Designing a Minibinder for a DUF952 Domain-Containing Protein

Our target is a DUF952 domain-containing protein from Actinomycetota.

Target sequence: MIWHIALKTDWVEAQASRDYRISTRGMTLDEVGYIHCSTTEQIEGVARRFYSDVSELLLLEIDPDLVDADIIEEPPAPGVKELFPHIYGPLPIAAVRSVRQWTKSETGWQLPDQGPENATALSEPFSA

Starting binder sequence: QLRFSPWIKRQFYPALGLPPDATDEEFVEALKKNPDFLKKYPGNDDPDSDFFKDFKEFIDSLA

Predicted complex (target, then binder):
């Protein structure tokens, strides 16, 4: 499983088009060429580094077998050893297995014990 | 060849005063002129990540 950190507004907008086309907040798939994703172990670090100014995020749990586009692990900058999964195409809503609400705590971005799967699920993101 | 993820540039360009179409070379030069920028960037205090450490070491190696 791979994960994508999303803004709620971007996720809601993707429901009408039935695919998600945001790479990271404020940057589209078309602008970037890929959707930036994270492994389970990378989620907290990304949120702390790049989402310190917000208090609410969504975690999209992605089944990579349902993504038609190429998924390539790449560094985010020269010299950086850490690799991140990048989806080189749109993310079908059907490939998102779950959507989890994530609220920043008083001590910062922390996942529940045992990982993002234990974050509160949005009960009906697909019912509308 | 310098290859920066566009989302890293999107996060850093406004704080460095760079236009959205600034090149990778202009970005590197701005980082060199602002050596404390990465130290001050929100989230750089993550003890479990070497991201900013690796990135700074690379920028310094281009001196």
């Amino acid at each position: 499983m791979i994960w994508h950190i999303a803004l709620k507004t971007d996720w809601v907008e993707a429901q009408a088009s039935r695919d998600y086309r945001i790479s990271t907040r404020g940057m589209t798939l078309d602008e970037v060429g890929y959707i930036h994703c994270s492994t389970t172990e990378q989620i907290e670090g990304v949120a702390r580094r790049f989402y310190s100014d917000v208090s609410e995020l969504l975690l999209l749990e992605i089944d990579p077998d349902l993504v038609d586009a190429d998924i390539i692990e790449e560094p985010p900058a020269p010299g950086v050893k850490e690799l991140f999964p990048h989806i080189y195409g749109p993310l079908p809503i059907a490939a998102v297995r779950s959507v989890r609400q994530w609220t920043k705590s008083e001590t910062g971005w922390q996942l529940p014990d045992q990982g993002p799967e234990n974050a509160t699920a949005l009960s009906e993101p697909f019912s509308a | 060849q310098l290859r920066f993820s566009p989302w890293i540039k999107r996060q850093f360009y406004p704080a460095l005063g760079l236009p959205p179409d600034a090149t990778d070379e202009e970005f590197v030069e701005a980082l060199k002129k602002n050596p404390d920028f990465l130290k001050k960037y929100p989230g750089n205090d993550d003890p479990d990540s070497d991201f900013f450490k690796d990135f700074k070491e690379f920028i310094d190696s281009l001196a």

Every structure and binding outcome here is a computed prediction, not a laboratory measurement.

We begin by changing the binder's serine 5 to aspartate and isoleucine 8 to leucine. Their original contacts are unknown, because the starting design cannot be placed reliably on the target. How does this mutant compare with it in predicted affinity?

Result: It is predicted to outperform the start and becomes the running best. Asp5, in a loop, hydrogen bonds to target Tyr34 and rests on target Pro76, with which it also forms a backbone hydrogen bond. Leu8, in the first helix, touches target Ala77. The aspartate plausibly supplies a polar anchor, though either replacement could be responsible.

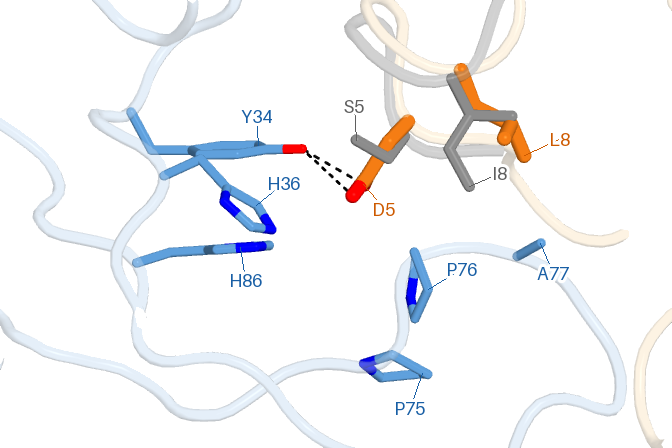
Serine 5 to aspartate and isoleucine 8 to leucine, with old side chains gray, new ones orange, and target residues including Tyr34, Pro76 and Ala77 blue. The close-ups each come from a single predicted structure, whose polar contacts are dashed; some don't hold up in repeat predictions, and the text doesn't count them.

Binder Trp7, in the first helix, lies against target Thr24, His36, Phe50 and Pro76, while the binder's loop residue Asp48 has no lasting contact. Does changing tryptophan 7 to proline and aspartate 48 to proline make a better binder?

Result: Yes, the prediction is better, and both replacements carry forward. Pro7 keeps all those partners except Pro76. Binder Arg3 gains hydrogen bonds to target Tyr34 and the Pro75 backbone, though binder Leu2 leaves target Pro78. Proline restricts the backbone, so either replacement may help hold the binding shape.

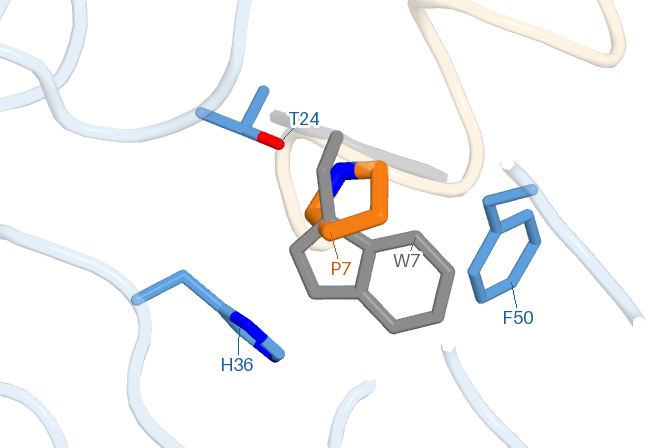
Tryptophan 7 to proline, beside target Thr24, His36 and Phe50.

Binder Leu8 now sits on target Phe50, and binder Phe52, in the third helix, on target Arg49. What happens to binding if we change leucine 8 to lysine and phenylalanine 52 to leucine?

Result: Predicted binding gets much weaker, and no dependable bound arrangement emerges. A charge beside the target's aromatic ring may be costly, as may the smaller side chain at position 52.

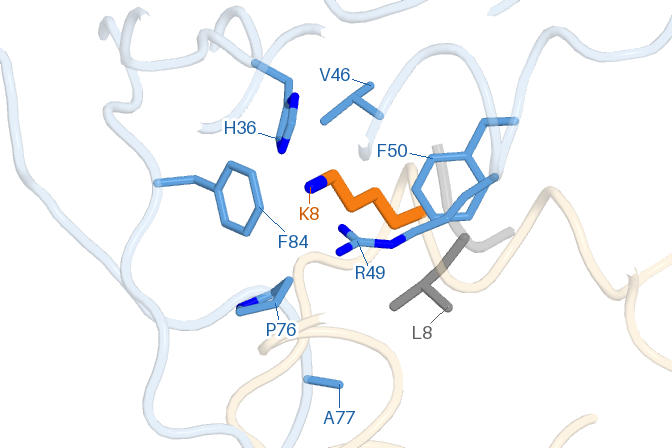
Leucine 8 to lysine, with target residues including Arg49, Phe50 and Pro76.

In the binder's opening loop, Phe4 covers target Ala77 and Pro78. Its neighbour Asp5 now hydrogen bonds to target Tyr34, His36 and His86, besides holding Pro76. Does a mutant with phenylalanine 4 to methionine and aspartate 5 to leucine outperform the running best?

Result: No, it is predicted to underperform badly, and its position on the target is uncertain. Leucine resembles aspartate in shape, but its side chain cannot form hydrogen bonds. That is a likely cause, although losing the Phe4 ring may contribute.

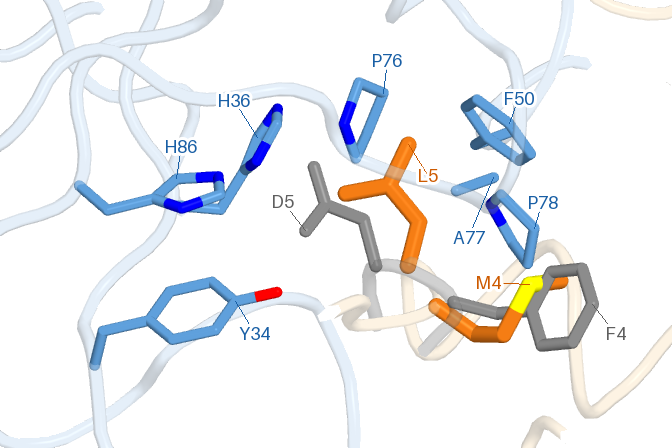
Phenylalanine 4 to methionine and aspartate 5 to leucine, near target Tyr34, His36, Pro78 and His86.

Consider that same network around binder Asp5, along with binder Leu8 on target Phe50. Could changing aspartate 5 to serine and leucine 8 to tyrosine weaken the interaction?

Result: Yes, it is expected to weaken greatly, with no trustworthy complex to inspect. Serine is probably too short to reproduce the aspartate's bonds, and tyrosine may fit poorly in leucine's place.

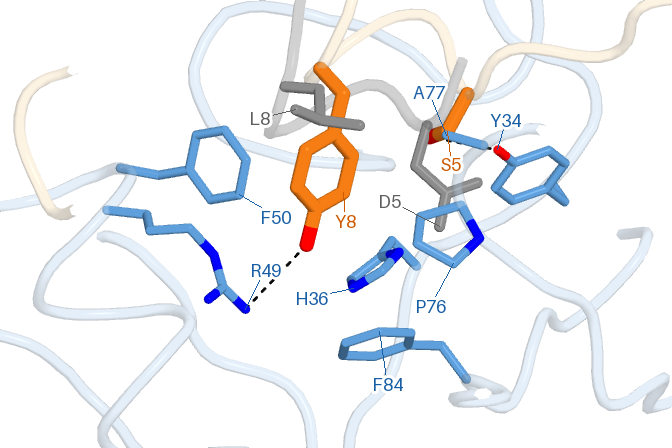
Aspartate 5 to serine and leucine 8 to tyrosine, near target Tyr34, His36 and Phe50.

Binder Gln11, a helical turn beyond Leu8, shares target Phe50 with it and hydrogen bonds to target Arg25. With leucine 8 to isoleucine and glutamine 11 to isoleucine, how does predicted affinity compare with the running best?

Result: The prediction falls short. Both isoleucines touch Phe50, and Ile8 also reaches target Pro76, but the bond to Arg25 is gone. That loss may matter, as may placing two side chains that branch near the backbone within a helix.

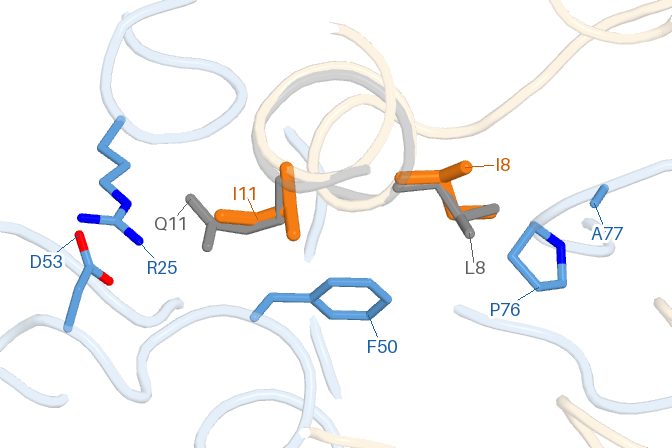
Leucine 8 to isoleucine and glutamine 11 to isoleucine, near target Arg25, Phe50 and Pro76.

Binder Tyr41 reaches from a loop to hydrogen bond with the backbone of target Arg49, next to the Phe50 that binder Leu8 touches. Does changing leucine 8 to alanine and tyrosine 41 to asparagine make a better binder?

Result: No, a far worse one by prediction, without a credible docked position. Both side chains become shorter, so they presumably no longer reach their partners.

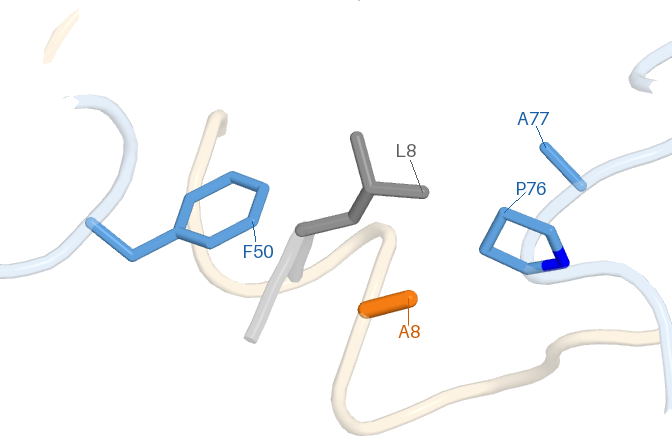
Leucine 8 to alanine, with target Phe50, Pro76 and Ala77.

Phe51, in the binder's third helix, nestles against target Arg49, Pro76 and Val80, while binder Gln11 still meets target Arg25 and Phe50. What happens if we go with glutamine 11 to isoleucine and phenylalanine 51 to glutamate?

Result: Modelled binding gets weaker. Ile11 keeps Phe50 but loses the Arg25 bond. Glu51 touches target Pro76, Val80 and Phe84, and brings its negative charge close to target Glu82. Repulsion and a charge among nonpolar groups are plausible penalties, though Ile11 may share the blame.

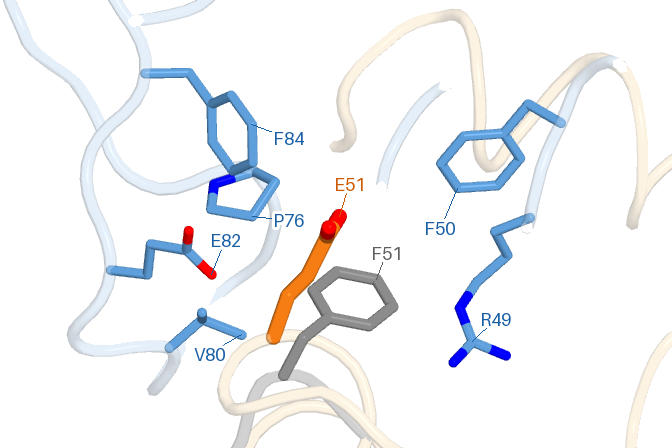
Phenylalanine 51 to glutamate, near target Pro76, Val80, Glu82 and Phe84.

Return to binder Phe51, on target Arg49, Pro76 and Val80. Does the mutant with only phenylalanine 51 to tyrosine outperform the running best?

Result: Yes, by a large predicted margin, and it becomes the running best. Tyr51 keeps Arg49 and Pro76 and trades Val80 for target Phe50 and Phe84. Binder Asp45 gains a salt bridge to target Arg48, and binder Phe52 reaches Phe50, while binder Gln11 loses its Arg25 bond and binder Phe12 leaves Phe50. The added hydroxyl shows no hydrogen bond to the target, so the benefit may come from better seating of the ring.

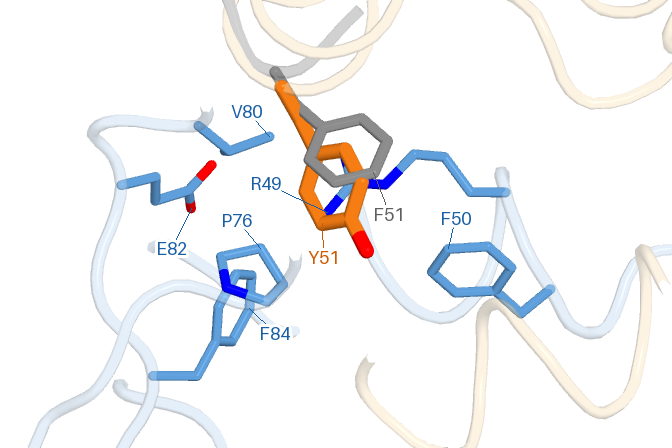
Phenylalanine 51 to tyrosine, near target Arg49, Phe50, Pro76 and Phe84.

Neither Phe27, in the binder's second helix, nor Asp46, in one of its loops, touches the target consistently. Could changing phenylalanine 27 to leucine and aspartate 46 to tyrosine weaken the interaction?

Result: Yes, the computed interaction is far weaker. Tyr46 hydrogen bonds to target Glu44 and lies along Gly45 and Arg48, but binder Asp45 loses its salt bridge and binder Phe55 leaves target Val80. Those losses may outweigh the gains, or Phe27 may support the binder's own fold.

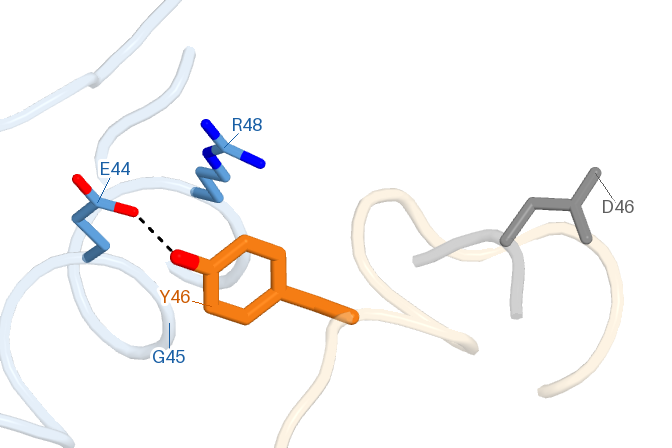
Aspartate 46 to tyrosine, with target Glu44, Gly45 and Arg48.

Binder Gln11 rests on target Phe50, and binder Phe58, in the third helix, on target Pro78. How does the mutant with glutamine 11 to leucine and phenylalanine 58 to tyrosine compare in predicted affinity?

Result: Its prediction closely matches the running best, which we retain. Both new side chains keep the old partners. Binder Asp45 switches its salt bridge from target Arg48 to Arg49, binder Leu8 and Tyr41 lose their contacts, and binder Arg3 and Asp46 gain some. These shifts may cancel.

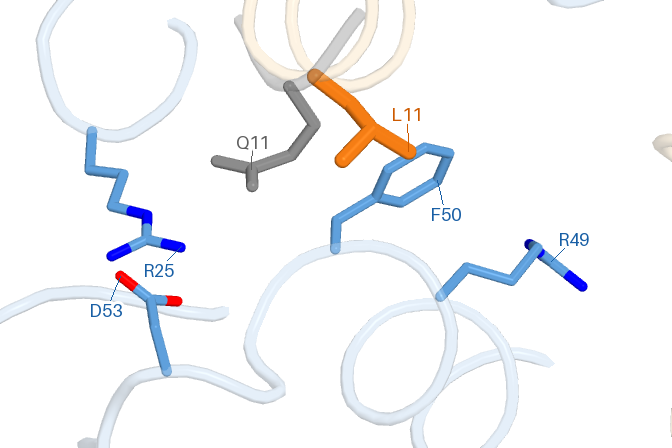
Glutamine 11 to leucine, with target Arg25, Arg49, Phe50 and Asp53.

In the running best, binder Leu8 still leans on target Phe50. Does leucine 8 to tyrosine, on its own, make a better binder?

Result: No, it is predicted to be much worse. Tyr8 lies on target Pro76 and Ala77 instead of Phe50. Despite new contacts elsewhere, binder Pro7 loses target His36 and binder Phe52 loses Phe50. The ring seems too bulky for this spot and may unsettle its neighbours.

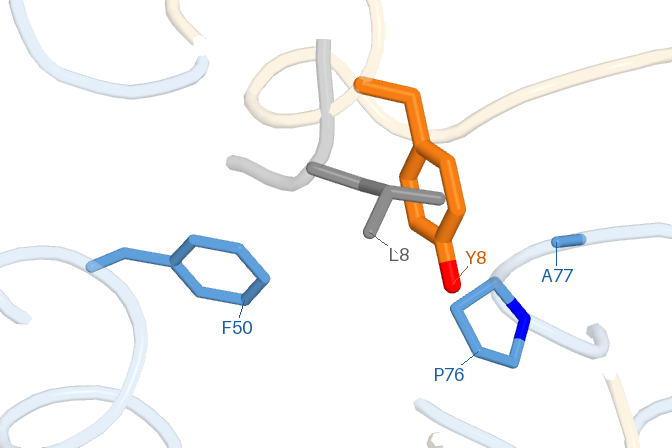
Leucine 8 to tyrosine, with target Phe50, Pro76 and Ala77.

Arg10, in the binder's first helix, sits near the like charge of target Arg25. Phe55, in its third helix, covers target Ala77 and Val80. What happens with arginine 10 to glutamine and phenylalanine 55 to methionine?

Result: Predicted binding drops sharply. Gln10 touches target Gly26 and Met27, Met55 keeps only Ala77, and the salt bridge from binder Asp45 disappears. Any relief of repulsion may be outweighed by losing the broad aromatic ring.

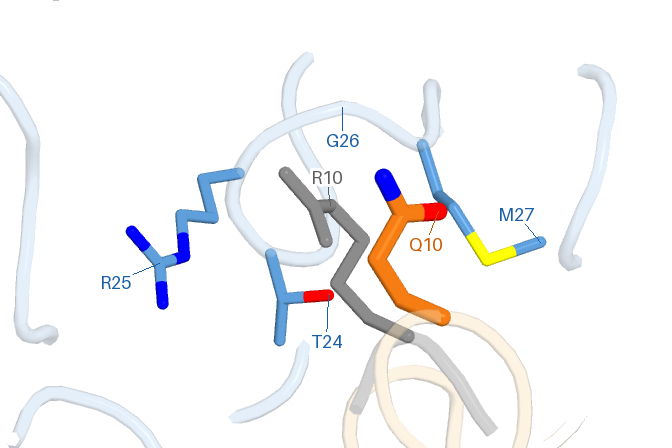
Arginine 10 to glutamine, with target Thr24, Arg25, Gly26 and Met27.

The binder's Ala15, in the first helix, has no regular partner on the target, and neither does its Asp46. Does the mutant with alanine 15 to lysine and aspartate 46 to tyrosine outperform the running best?

Result: No, it underperforms by a wide predicted margin. Lys15 finds no partner and Tyr46 only grazes target Arg48. Binder Lys9 gains target Met27, while binder Phe55 loses target Val80. These contacts do not explain so large a drop.

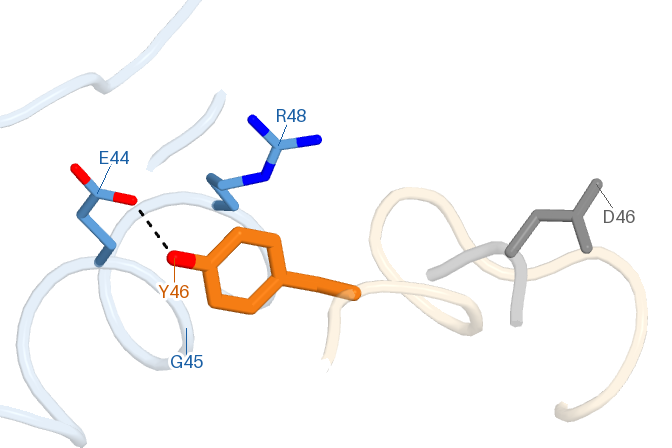
Aspartate 46 to tyrosine, beside target Glu44, Gly45 and Arg48.

Take binder Arg10 again, near target Arg25, together with binder Lys32, a second-helix residue without persistent target contact. Could arginine 10 to glutamine and lysine 32 to methionine weaken the interaction?

Result: Yes, weaker binding is predicted. Gln10 merely brushes target Arg25, Gly26 and Met27, and Met32 gains no partner. Removing a like charge ought to help, so the contacts leave the reason unclear.

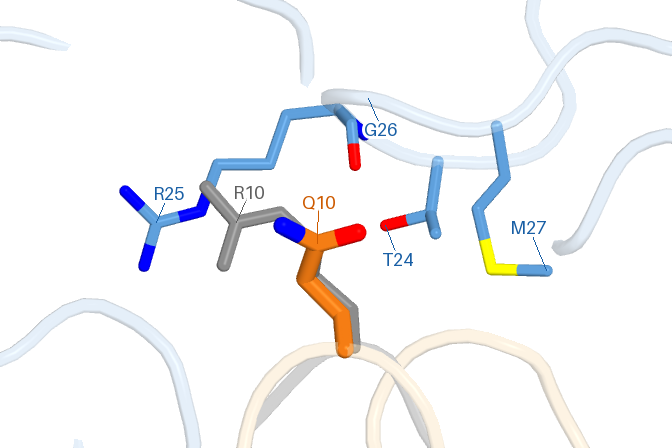
Arginine 10 to glutamine, near target Arg25, Gly26 and Met27.

Binder Arg10 faces target Arg25, and its neighbour Gln11 touches target Phe50. With arginine 10 to glutamine and glutamine 11 to leucine, how does predicted affinity compare with the running best?

Result: The prediction comes out lower. Gln10 touches target Met27 and Leu11 keeps Phe50, but binder Tyr41 and Phe55 lose target Arg49 and Val80, respectively. Every mutant containing Gln10 fares worse, which suggests that arginine is useful here, although it is never replaced alone.

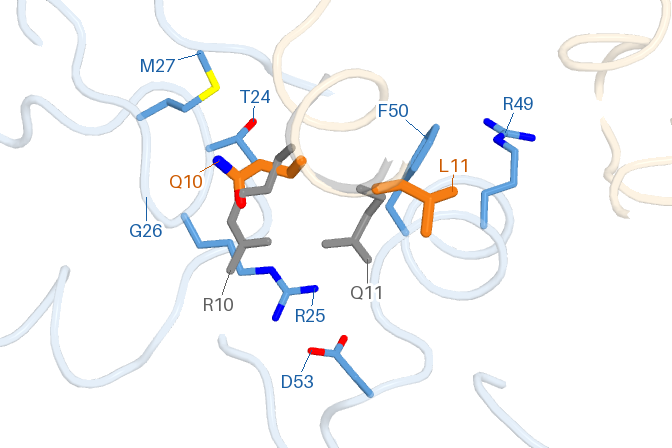
Arginine 10 to glutamine and glutamine 11 to leucine, near target Arg25, Met27 and Phe50.

The best design overall combines serine 5 to aspartate, tryptophan 7 to proline, isoleucine 8 to leucine, aspartate 48 to proline and phenylalanine 51 to tyrosine. It is predicted to bind far better than the start, through a confidently modelled interface.

Final binder sequence: QLRFDPPLKRQFYPALGLPPDATDEEFVEALKKNPDFLKKYPGNDDPPSDYFKDFKEFIDSLA

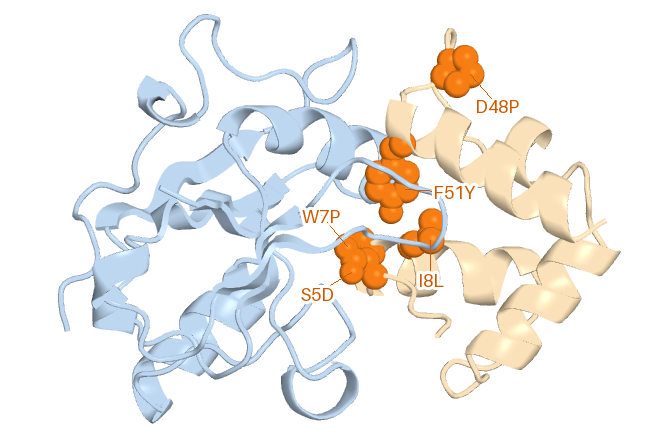
The whole final complex, with the target pale blue, the binder pale orange, and side chains that differ from the start as orange spheres.

So what does this target want? The predictions favor a polar anchor beside a nonpolar patch. Binder Asp5 provides the anchor, hydrogen bonding to target Tyr34, His36 and His86, with binder Arg3 bonding nearby and the compact binder Pro6 and Pro7 against target Thr24 and His36. Around target Phe50, they favor leucine at binder position 8 and tyrosine at 51, the two choices supported by single replacements.

The favored design also keeps aromatic rings at binder positions 4, 55 and 58 on the target loop from Ala77 to Val80, and at 52 on target Arg49 and Phe50. Binder Tyr41 bonds to the target's Arg49 backbone, and binder Asp45 and Asp54 pair with target Arg48 and Lys81.

The predictions argue most directly against tyrosine at binder position 8. With less certainty, since the replacements come in pairs, they disfavor lysine, alanine or isoleucine there, glutamine at 10, isoleucine at 11, tyrosine at 46, glutamate at 51, methionine at 55, and giving up the aspartate at 5.